# Mutating a nanobody against an Aha1-like domain

The target was a Bacteroidota protein containing an Activator of Hsp90 ATPase homologue 1/2-like C-terminal domain. The site combined a helical face, neighboring strands and several loops, mixing aromatic side chains with acidic ones. All structures and outcomes here were computed, and none was measured.

Target sequence: MITVQSTINASIDKVWEFWTQPEHIKNWSFASAEWHTPYAENDLRAGGKFKSTMAAKDGSMSFDFGGEYTLVENHKAIEYVLDDGRKVEITFTETPDGVEIIQSFDPETQNSEEMQQGGWNAILDNFKSYVEQN

Starting nanobody: QVQLQESGGGLVQPGGSLRLSCAASGDISRIYDIGWYRQSPGKQRELVATIILTPPLPHVYSVKGRFTISRENAKNAWYLQMNSLKPEDTGVYYCHAGLGGLASSWGQGTQVTVSS

Modelled complex:
């Protein structure tokens, strides 16, 4: 598994709400100058499914990101399986410096692990910025 | 910071081909996407082709089947192969990198002119 990590300067209640609620997910999960997330849904329970739609702002394309949860422990851990069978594991730990998020995922075979780690880190950076500014 | 520099533009006849290049330098460790955009006179900049690098999978997309984006990771470079060019393809072509924190980087642009 590849691991990415960030420490969020916010309470666990806020971090969990912003990570899990669709109205927040739409603002960080793929929000960039040229892309947005017009739709998200999240059935946050073991056996529940989630989906986000990501779209170019000029309307030229969109695609979906989704999976099925295998574990949800409130304020502590989330595990899910992507539509292609790859596993993702996320832990939330309260520390003196904030909430430490550790996200581990199975690599795909098309890109180097360094590039994949970079892409997943970029999403975590976006989450950190969104939570800490709102 | 990421700096981008395009090359390969020029004048070409209808039906011809061009290959645009984008060279990237600086901190490329956290890129969401890489791509090519174009701006025709009097129009807004529009997406031509992209590679999405963020979860769940790399997603390669081109607005036109005549255009193909590719990348060369060892050189921090990506390319736009443009075939069967038409006068409507005339414009300034920009390479783009999407970065974390809602940031992006743009090249200066390279002119493509398709005319007889």
């Amino acid at each position: 598994m590849i691991t990415v990590q960030s420490t969020i300067n916010a309470s666990i209640d806020k971090v969990w709400e912003f990570w899990t609620q669709p109205e927040h997910i739409k603002n960080w999960s793929f929000a960039s100058a040229e892309w947005h997330t017009p739709y998200a849904e999240n059935d946050l329970r073991a056996g529940g499914k989630f989906k986000s739609t990501m779209a170019a702002k000029d309307g030229s394309m969109s695609f979906d990101f989704g999976g099925e949860y295998t574990l949800v422990e409130n304020h502590k851990a989330i595990e899910y399986v992507l539509d292609d069978g790859r596993k993702v594991e996320i832990t939330f730990t309260e520390t003196p410096d904030g909430v430490e998020i550790i996200q581990s995922f199975d690599p795909e075979t098309q890109n180097s692990e360094e590039m994949q780690q970079g892409g997943w880190n970029a999403i975590l950076d976006n989450f950190k910025s969104y939570v800490e500014q709102n | 910071q990421v700096q981008l520099q395009e090359s390969g533009g020029g004048l070409v006849q209808p039906g011809g081909s061009l290959r645009l290049s984008c060279a990237a330098s600086g901190d490329i460790s956290r890129i969401y996407d890489i791509g090519w955009y174009r701006q025709s006179p009097g129009k807004q900049r529009e997406l031509v082709a992209t590679i999405i690098l963020t979860p769940p999978l790399p997603h390669v997309y081109s607005v036109k089947g005549r255009f193909t984006i590719s990348r060369e990771n060892a050189k921090n470079a990506w390319y736009l192969q443009m075939n069967s060019l038409k006068p409507e393809d005339t414009g300034v072509y920009y390479c783009h990198a999407g970065l974390g924190g809602l940031a992006s980087s743009w090249g200066q642009g390279t002119q493509v002119t398709v005319s007889s």

Numbering runs sequentially along each chain. Each mutant was compared with its parent, the best design up to that point.

## Methionine in place of Pro55

Binder Pro55, in CDR2, rested against target Trp120. The calculation disfavored the mutant. No reliable pose emerged, perhaps because this loop needed proline's rigidity in its starting form.

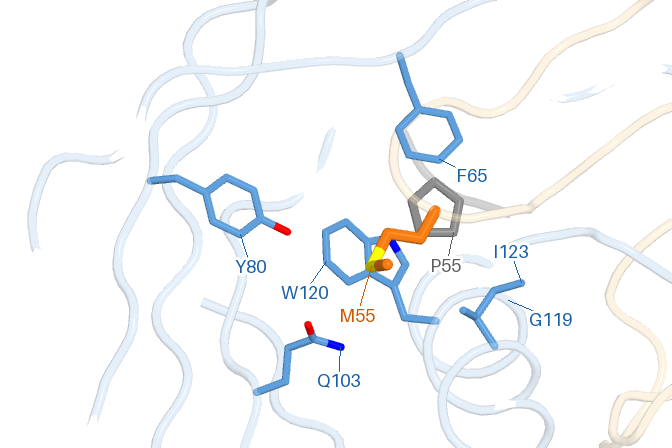
Methionine in place of binder Pro55 near target Trp120, with the old side chain gray, the new orange and target residues blue. Each close-up shows one of several predicted models, with close polar atoms joined by dashes; the text counts only contacts that most of the models share.

## Isoleucine in place of Tyr32, tyrosine in place of Asp33, isoleucine in place of Leu102

In CDR1, Tyr32 contacted target Phe30, Ser32, Ala122 and Ile123, while Asp33 grazed target Trp35. CDR3's Leu102 covered target Ala31 and Ser32. The modelled interaction became much weaker. Without a dependable pose, no single mutation could be blamed.

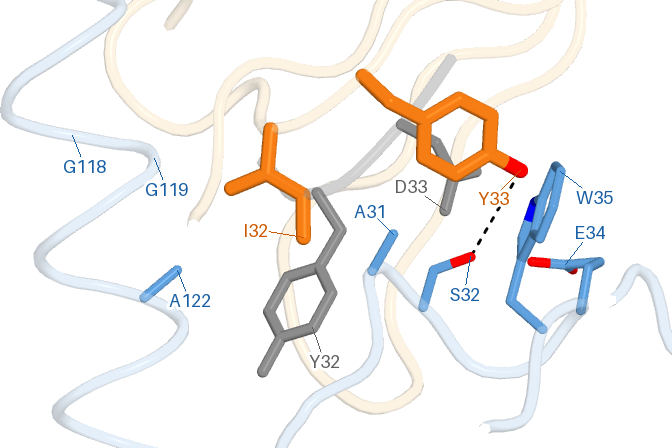
Binder Ile32 and Tyr33 near target Ser32 and Trp35.

## Phenylalanine in place of Tyr32 and Leu53, serine in place of Pro58

Binder Tyr32 bridged a target loop and helix; in CDR2, Leu53 met target Met115 and Pro58 met target Glu108. This combination was disfavored by the calculation. Phe53 still touched Met115, and Ser58 hydrogen-bonded to target Glu108 and Asn111. However, Phe32 left target Phe30 and Ile123, and binder Arg30 lost its salt bridge to target Asp125, possibly outweighing the gains.

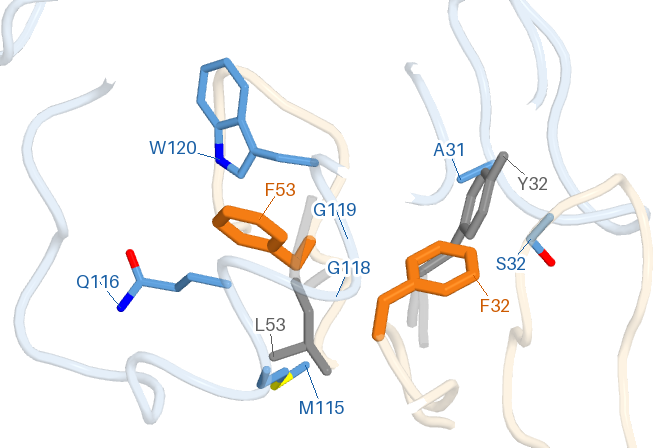
Binder Phe32 and Phe53 near target Ser32 and Met115, with the parent overlaid on the new pose.

## Glycine in place of Ser29, asparagine in place of Tyr32, isoleucine in place of Leu57

Beside Tyr32's broad contact, those of CDR1's Ser29 with target Gly118 and CDR2's Leu57 with target Arg86 were marginal. The modelled interaction weakened. The mutant could not be placed reliably; losing the aromatic ring was one plausible cause.

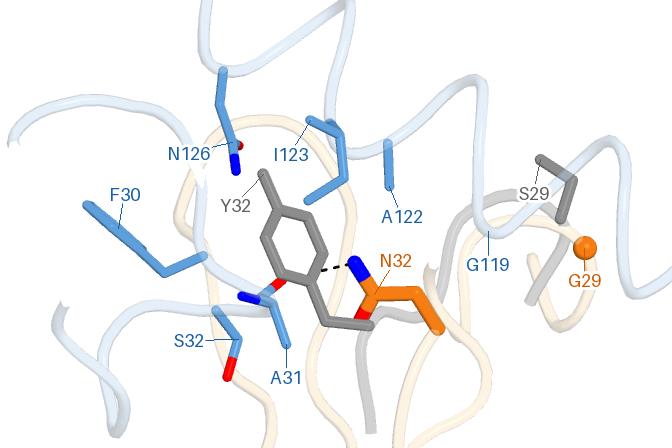
Binder Asn32 and Gly29 near target Phe30 and Ala122.

## Aspartate in place of Ser104

CDR3's Ser104 only brushed target Ala33 and Glu34. The calculation disfavored this mutation. It put a negative charge near Glu34, suggesting repulsion, and binder Tyr32 lost target Phe30 and Ile123.

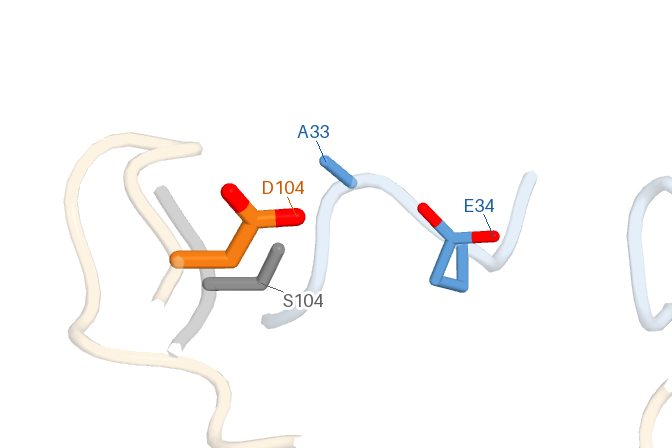
Binder Asp104 beside target Ala33 and Glu34.

## Leucine in place of Ile31, threonine in place of Asp33, phenylalanine in place of His96

CDR1's Ile31 skimmed target Gly118 and Gly119, Asp33 grazed target Trp35, and CDR3's His96 lay against target Glu34. The mutant was strongly disfavored by the calculation. Its pose was uncertain, though phenylalanine may have suited the carboxylate less than polar histidine did.

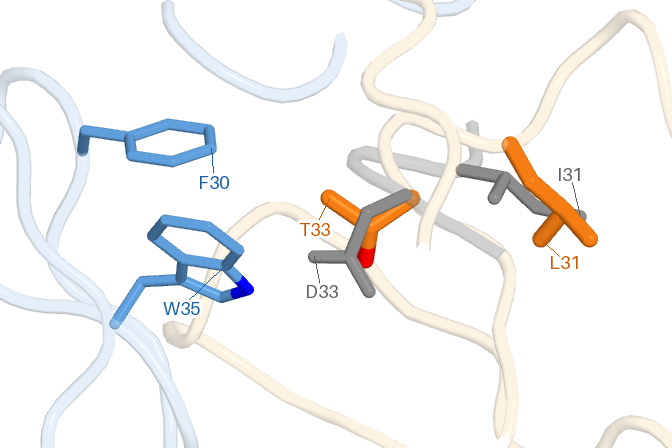
Binder Leu31 and Thr33, overlaid on the parent's pose, near target Phe30 and Trp35.

## Methionine in place of Thr54 and Pro55, lysine in place of Leu57

Along CDR2, Thr54 touched target Phe30, Gly119 and Ile123, Pro55 touched target Trp120, and Leu57 hardly reached target Arg86. The calculation favored this mutant, which became the parent.

Binder Met54 lay against target Phe65, Trp120 and Ile123, with a backbone hydrogen bond to Arg86. Binder Met55 reached target Phe63 and Phe65, with a backbone hydrogen bond to Asn111. Lys57 had no lasting contact. Flexible, nonpolar methionines plausibly fitted well among the aromatic rings. Since Met55 alone had been disfavored, its value apparently depended on the accompanying mutations.

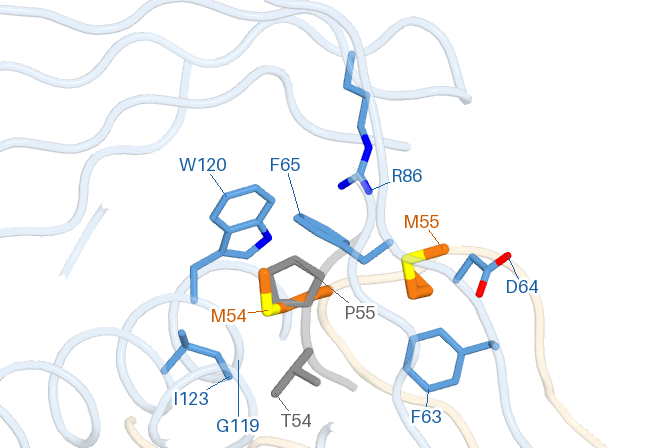
Binder Met54 and Met55 among target Phe63, Phe65 and Trp120.

## Arginine in place of Asp33, valine in place of Leu53, alanine in place of Gly98

Binder Asp33 now hydrogen-bonded to target Ser32, which CDR3's Gly98 grazed, and Leu53 rested on target Met115. The modelled interaction weakened sharply. No trustworthy pose remained to separate the charge reversal from the size changes.

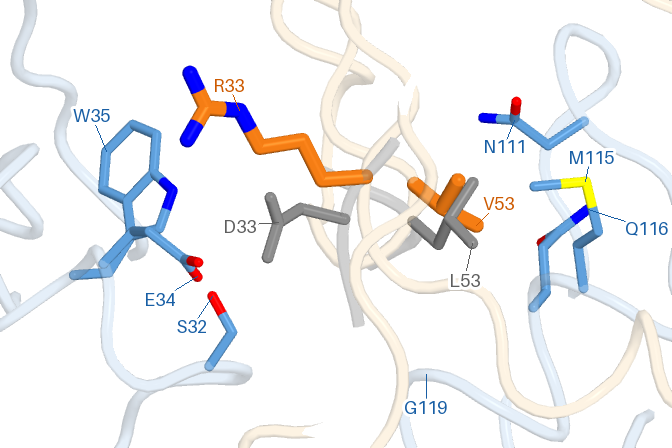
Binder Val53 and Arg33 near target Met115 and Ser32.

## Arginine in place of Ser29 and Tyr32, alanine in place of Met54

Binder Ser29 skimmed target Gly118 and Asn121, Tyr32 contacted target Ala31, Trp35 and Ile123, and Met54 occupied the aromatic patch. The calculation strongly disfavored the mutant. Its placement was unresolved, but removing two large packing groups probably contributed.

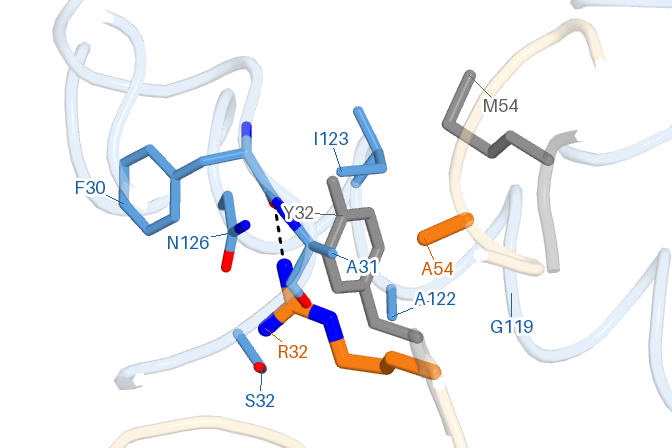
Binder Arg32 and Ala54 near target Phe30 and Ile123.

## Valine in place of Ile28, lysine in place of Arg30, phenylalanine in place of Leu102

In CDR1, Ile28 touched target Glu114, and Arg30 contacted target Asn121 and paired with Asp125. Binder Leu102 spanned target Phe30 to Ser32. The modelled interaction got weaker. Val28 and Lys30 held no steady contacts, and Phe102 kept only target Ala31. Retaining a positive charge did not preserve the salt bridge here.

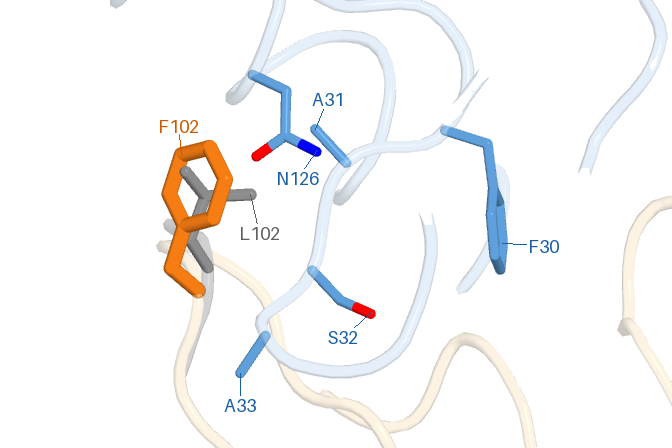
Binder Phe102 near target Phe30 and Ala31.

## Serine in place of Asp33, threonine in place of Pro56, arginine in place of His59

Binder Asp33 hydrogen-bonded to target Ser32. In CDR2, Pro56 met target Glu108 and Gln110, and His59 met target Met61 and Phe63. These mutations were disfavored by the calculation. All three replacements made faint contact at most, and new CDR3 hydrogen bonds to target Asn126 apparently did not compensate.

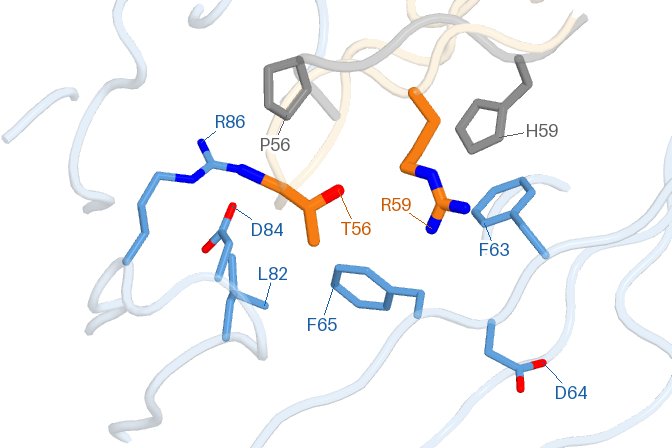
Binder Thr56 and Arg59 near target Phe63 and Arg86, with the parent overlaid on the new pose.

## Phenylalanine in place of Leu53

Binder Leu53 leaned on Met115 in the target's helix. The modelled interaction got stronger, and this mutant became the parent. Phe53 touched both target Met115 and Asn111. Binder Ile31 and Trp78 also gained contact with Met115, and binder Asn73 with Asn111, suggesting that the larger ring consolidated the surrounding packing. Its earlier appearance in a disfavored mutant had involved other mutations and another parent.

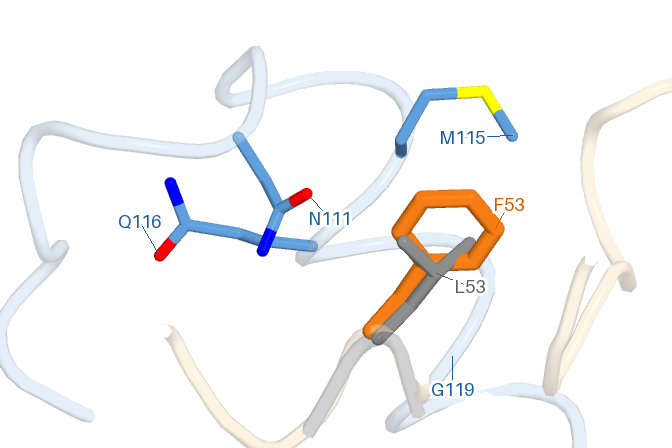
Binder Phe53 beside target Asn111 and Met115.

## Glycine in place of Met55 and Pro56, valine in place of Gly101

Binder Met55 lay on target Phe63 and Phe65, and Pro56 on target Glu108 and Gln110. CDR3's Gly101 grazed target Ala31. The calculation disfavored this mutant heavily. The pose shifted, both glycines lost nearly all contact, and binder Arg30's salt bridge broke, although Val101 reached target Ala33 and Asn126. Adjacent glycines may have left CDR2 too flexible.

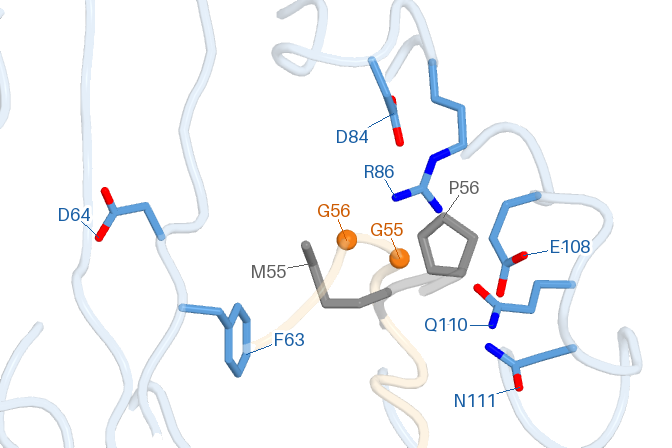
Binder Gly55 and Gly56 near target Phe63 and Arg86.

## Valine in place of Ile31, phenylalanine in place of Met54, glycine in place of Pro56

Binder Ile31 now touched target Met115 and shared a backbone hydrogen bond with Gly119. Met54 and Pro56 held their CDR2 contacts. A much weaker modelled interaction resulted. In a shifted pose, Val31 disengaged and Gly56 kept only a backbone bond to target Arg86. Phe54 found other nonpolar neighbors but lost target Trp120, perhaps fitting less readily than methionine.

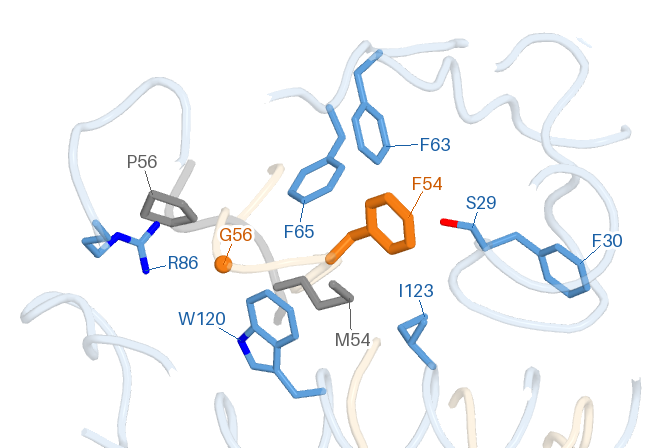
Binder Phe54 and Gly56 near target Phe65 and Arg86.

## Alanine in place of Gly101

Binder Gly101 made only glancing contact with target Ala31. The mutation was strongly disfavored by the calculation. Ala101 gained a backbone hydrogen bond to target Asn126, while framework Leu47 lost target Trp35. These contacts hardly explained so large an effect; CDR3 may have needed glycine's backbone freedom.

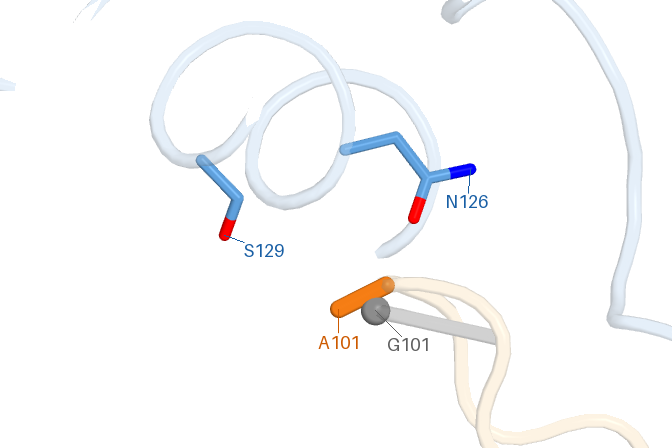
Binder Ala101 near target Asn126 and Ser129.

## Asparagine in place of Arg30, tryptophan in place of Ile31 and Met54

Binder Arg30 paired with target Asp125, Ile31 lay along the helix, and Met54 occupied the aromatic patch. The modelled interaction became far weaker. Trp31 retained isoleucine's contacts, but Asn30 touched only target Ala122, and Trp54 lost target Phe65 and Arg86. Binder Met55 and Pro56 also lost contacts, suggesting that extra bulk displaced CDR2.

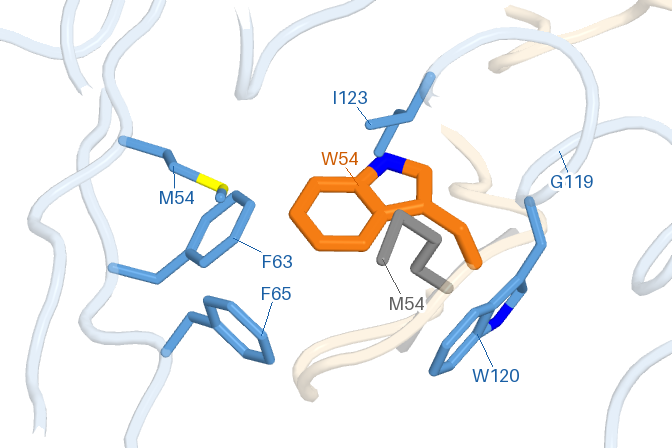
Binder Trp54 near target Trp120 and Ile123.

## Asparagine in place of Leu102

Binder Leu102 covered target Phe30, Ala31 and Ser32. The modelled interaction was essentially unchanged, and the parent was kept. Asn102 touched target Ser32 and hydrogen-bonded to its backbone, while binder Tyr32 regained target Phe30. Together these plausibly offset the lost packing.

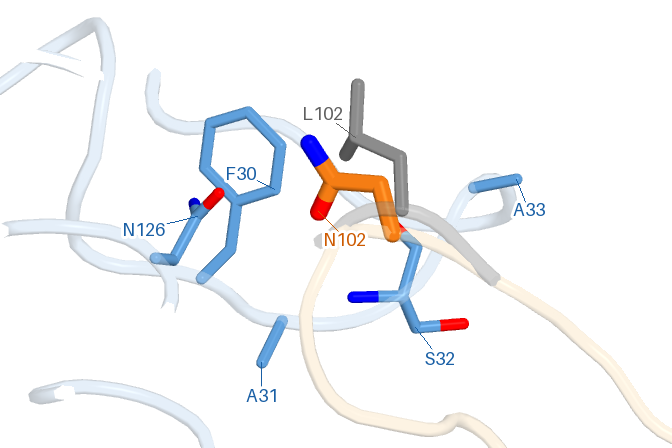
Binder Asn102 beside target Ala31 and Ser32.

## Lysine in place of Ile28, histidine in place of Pro56, methionine in place of His59

Binder Ile28 contacted target Glu114 and Met115, Pro56 contacted target Glu108 and Gln110, and His59 contacted target Phe63. The calculation strongly disfavored the combination. Met59 added target Met61, but Lys28 found no stable partner and His56 only brushed target Asp84 and Arg86. Binder Ile31 also lost its helix contacts, so both loops probably sat less well.

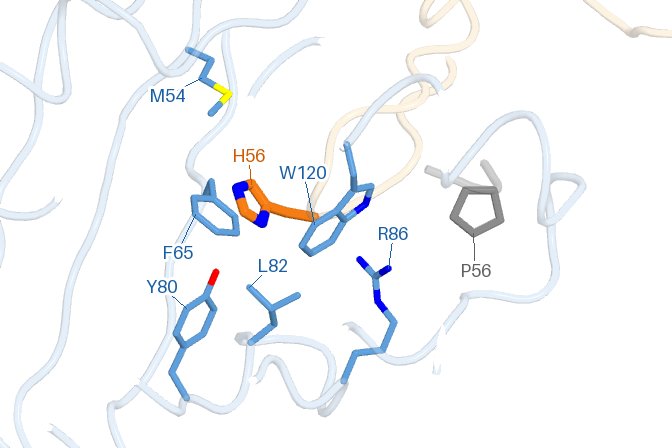
Binder His56 near target Phe65 and Arg86, with the parent overlaid on the new pose.

## The resulting nanobody

The best design carried Phe53, Met54, Met55 and Lys57, all in CDR2. The calculation favored it by a wide margin over the start and placed it confidently.

Its sequence: QVQLQESGGGLVQPGGSLRLSCAASGDISRIYDIGWYRQSPGKQRELVATIIFMMPKPHVYSVKGRFTISRENAKNAWYLQMNSLKPEDTGVYYCHAGLGGLASSWGQGTQVTVSS

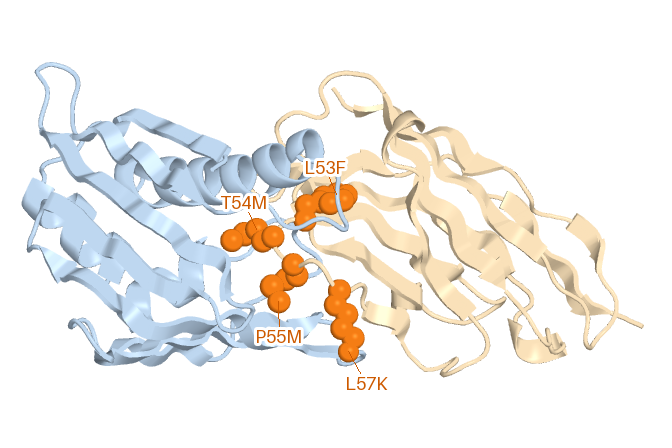
The whole complex, with the target pale blue, the binder pale orange and mutated side chains as orange spheres.

## What the predictions favored

The predictions favored a nonpolar CDR2: an aromatic ring at binder position 53 against target Met115, and flexible methionines together at 54 and 55 against target Phe63, Phe65, Trp120 and Ile123. Binder Ile28 and Ile31 packed along the helix, Arg30 paired with target Asp125, and Tyr32 reached target Ala31 and Ile123. Mutants replacing these CDR1 residues, Asp33 or Pro56 were always disfavored, though each carried several mutations. Binder position 102 accepted leucine or asparagine.

The clearest things to avoid were negative charge at binder position 104, near target Glu34, and even a methyl group in place of binder Gly101. Less certainly, the predictions argued against tiny or aromatic side chains at binder position 54 and against glycines at 55 and 56.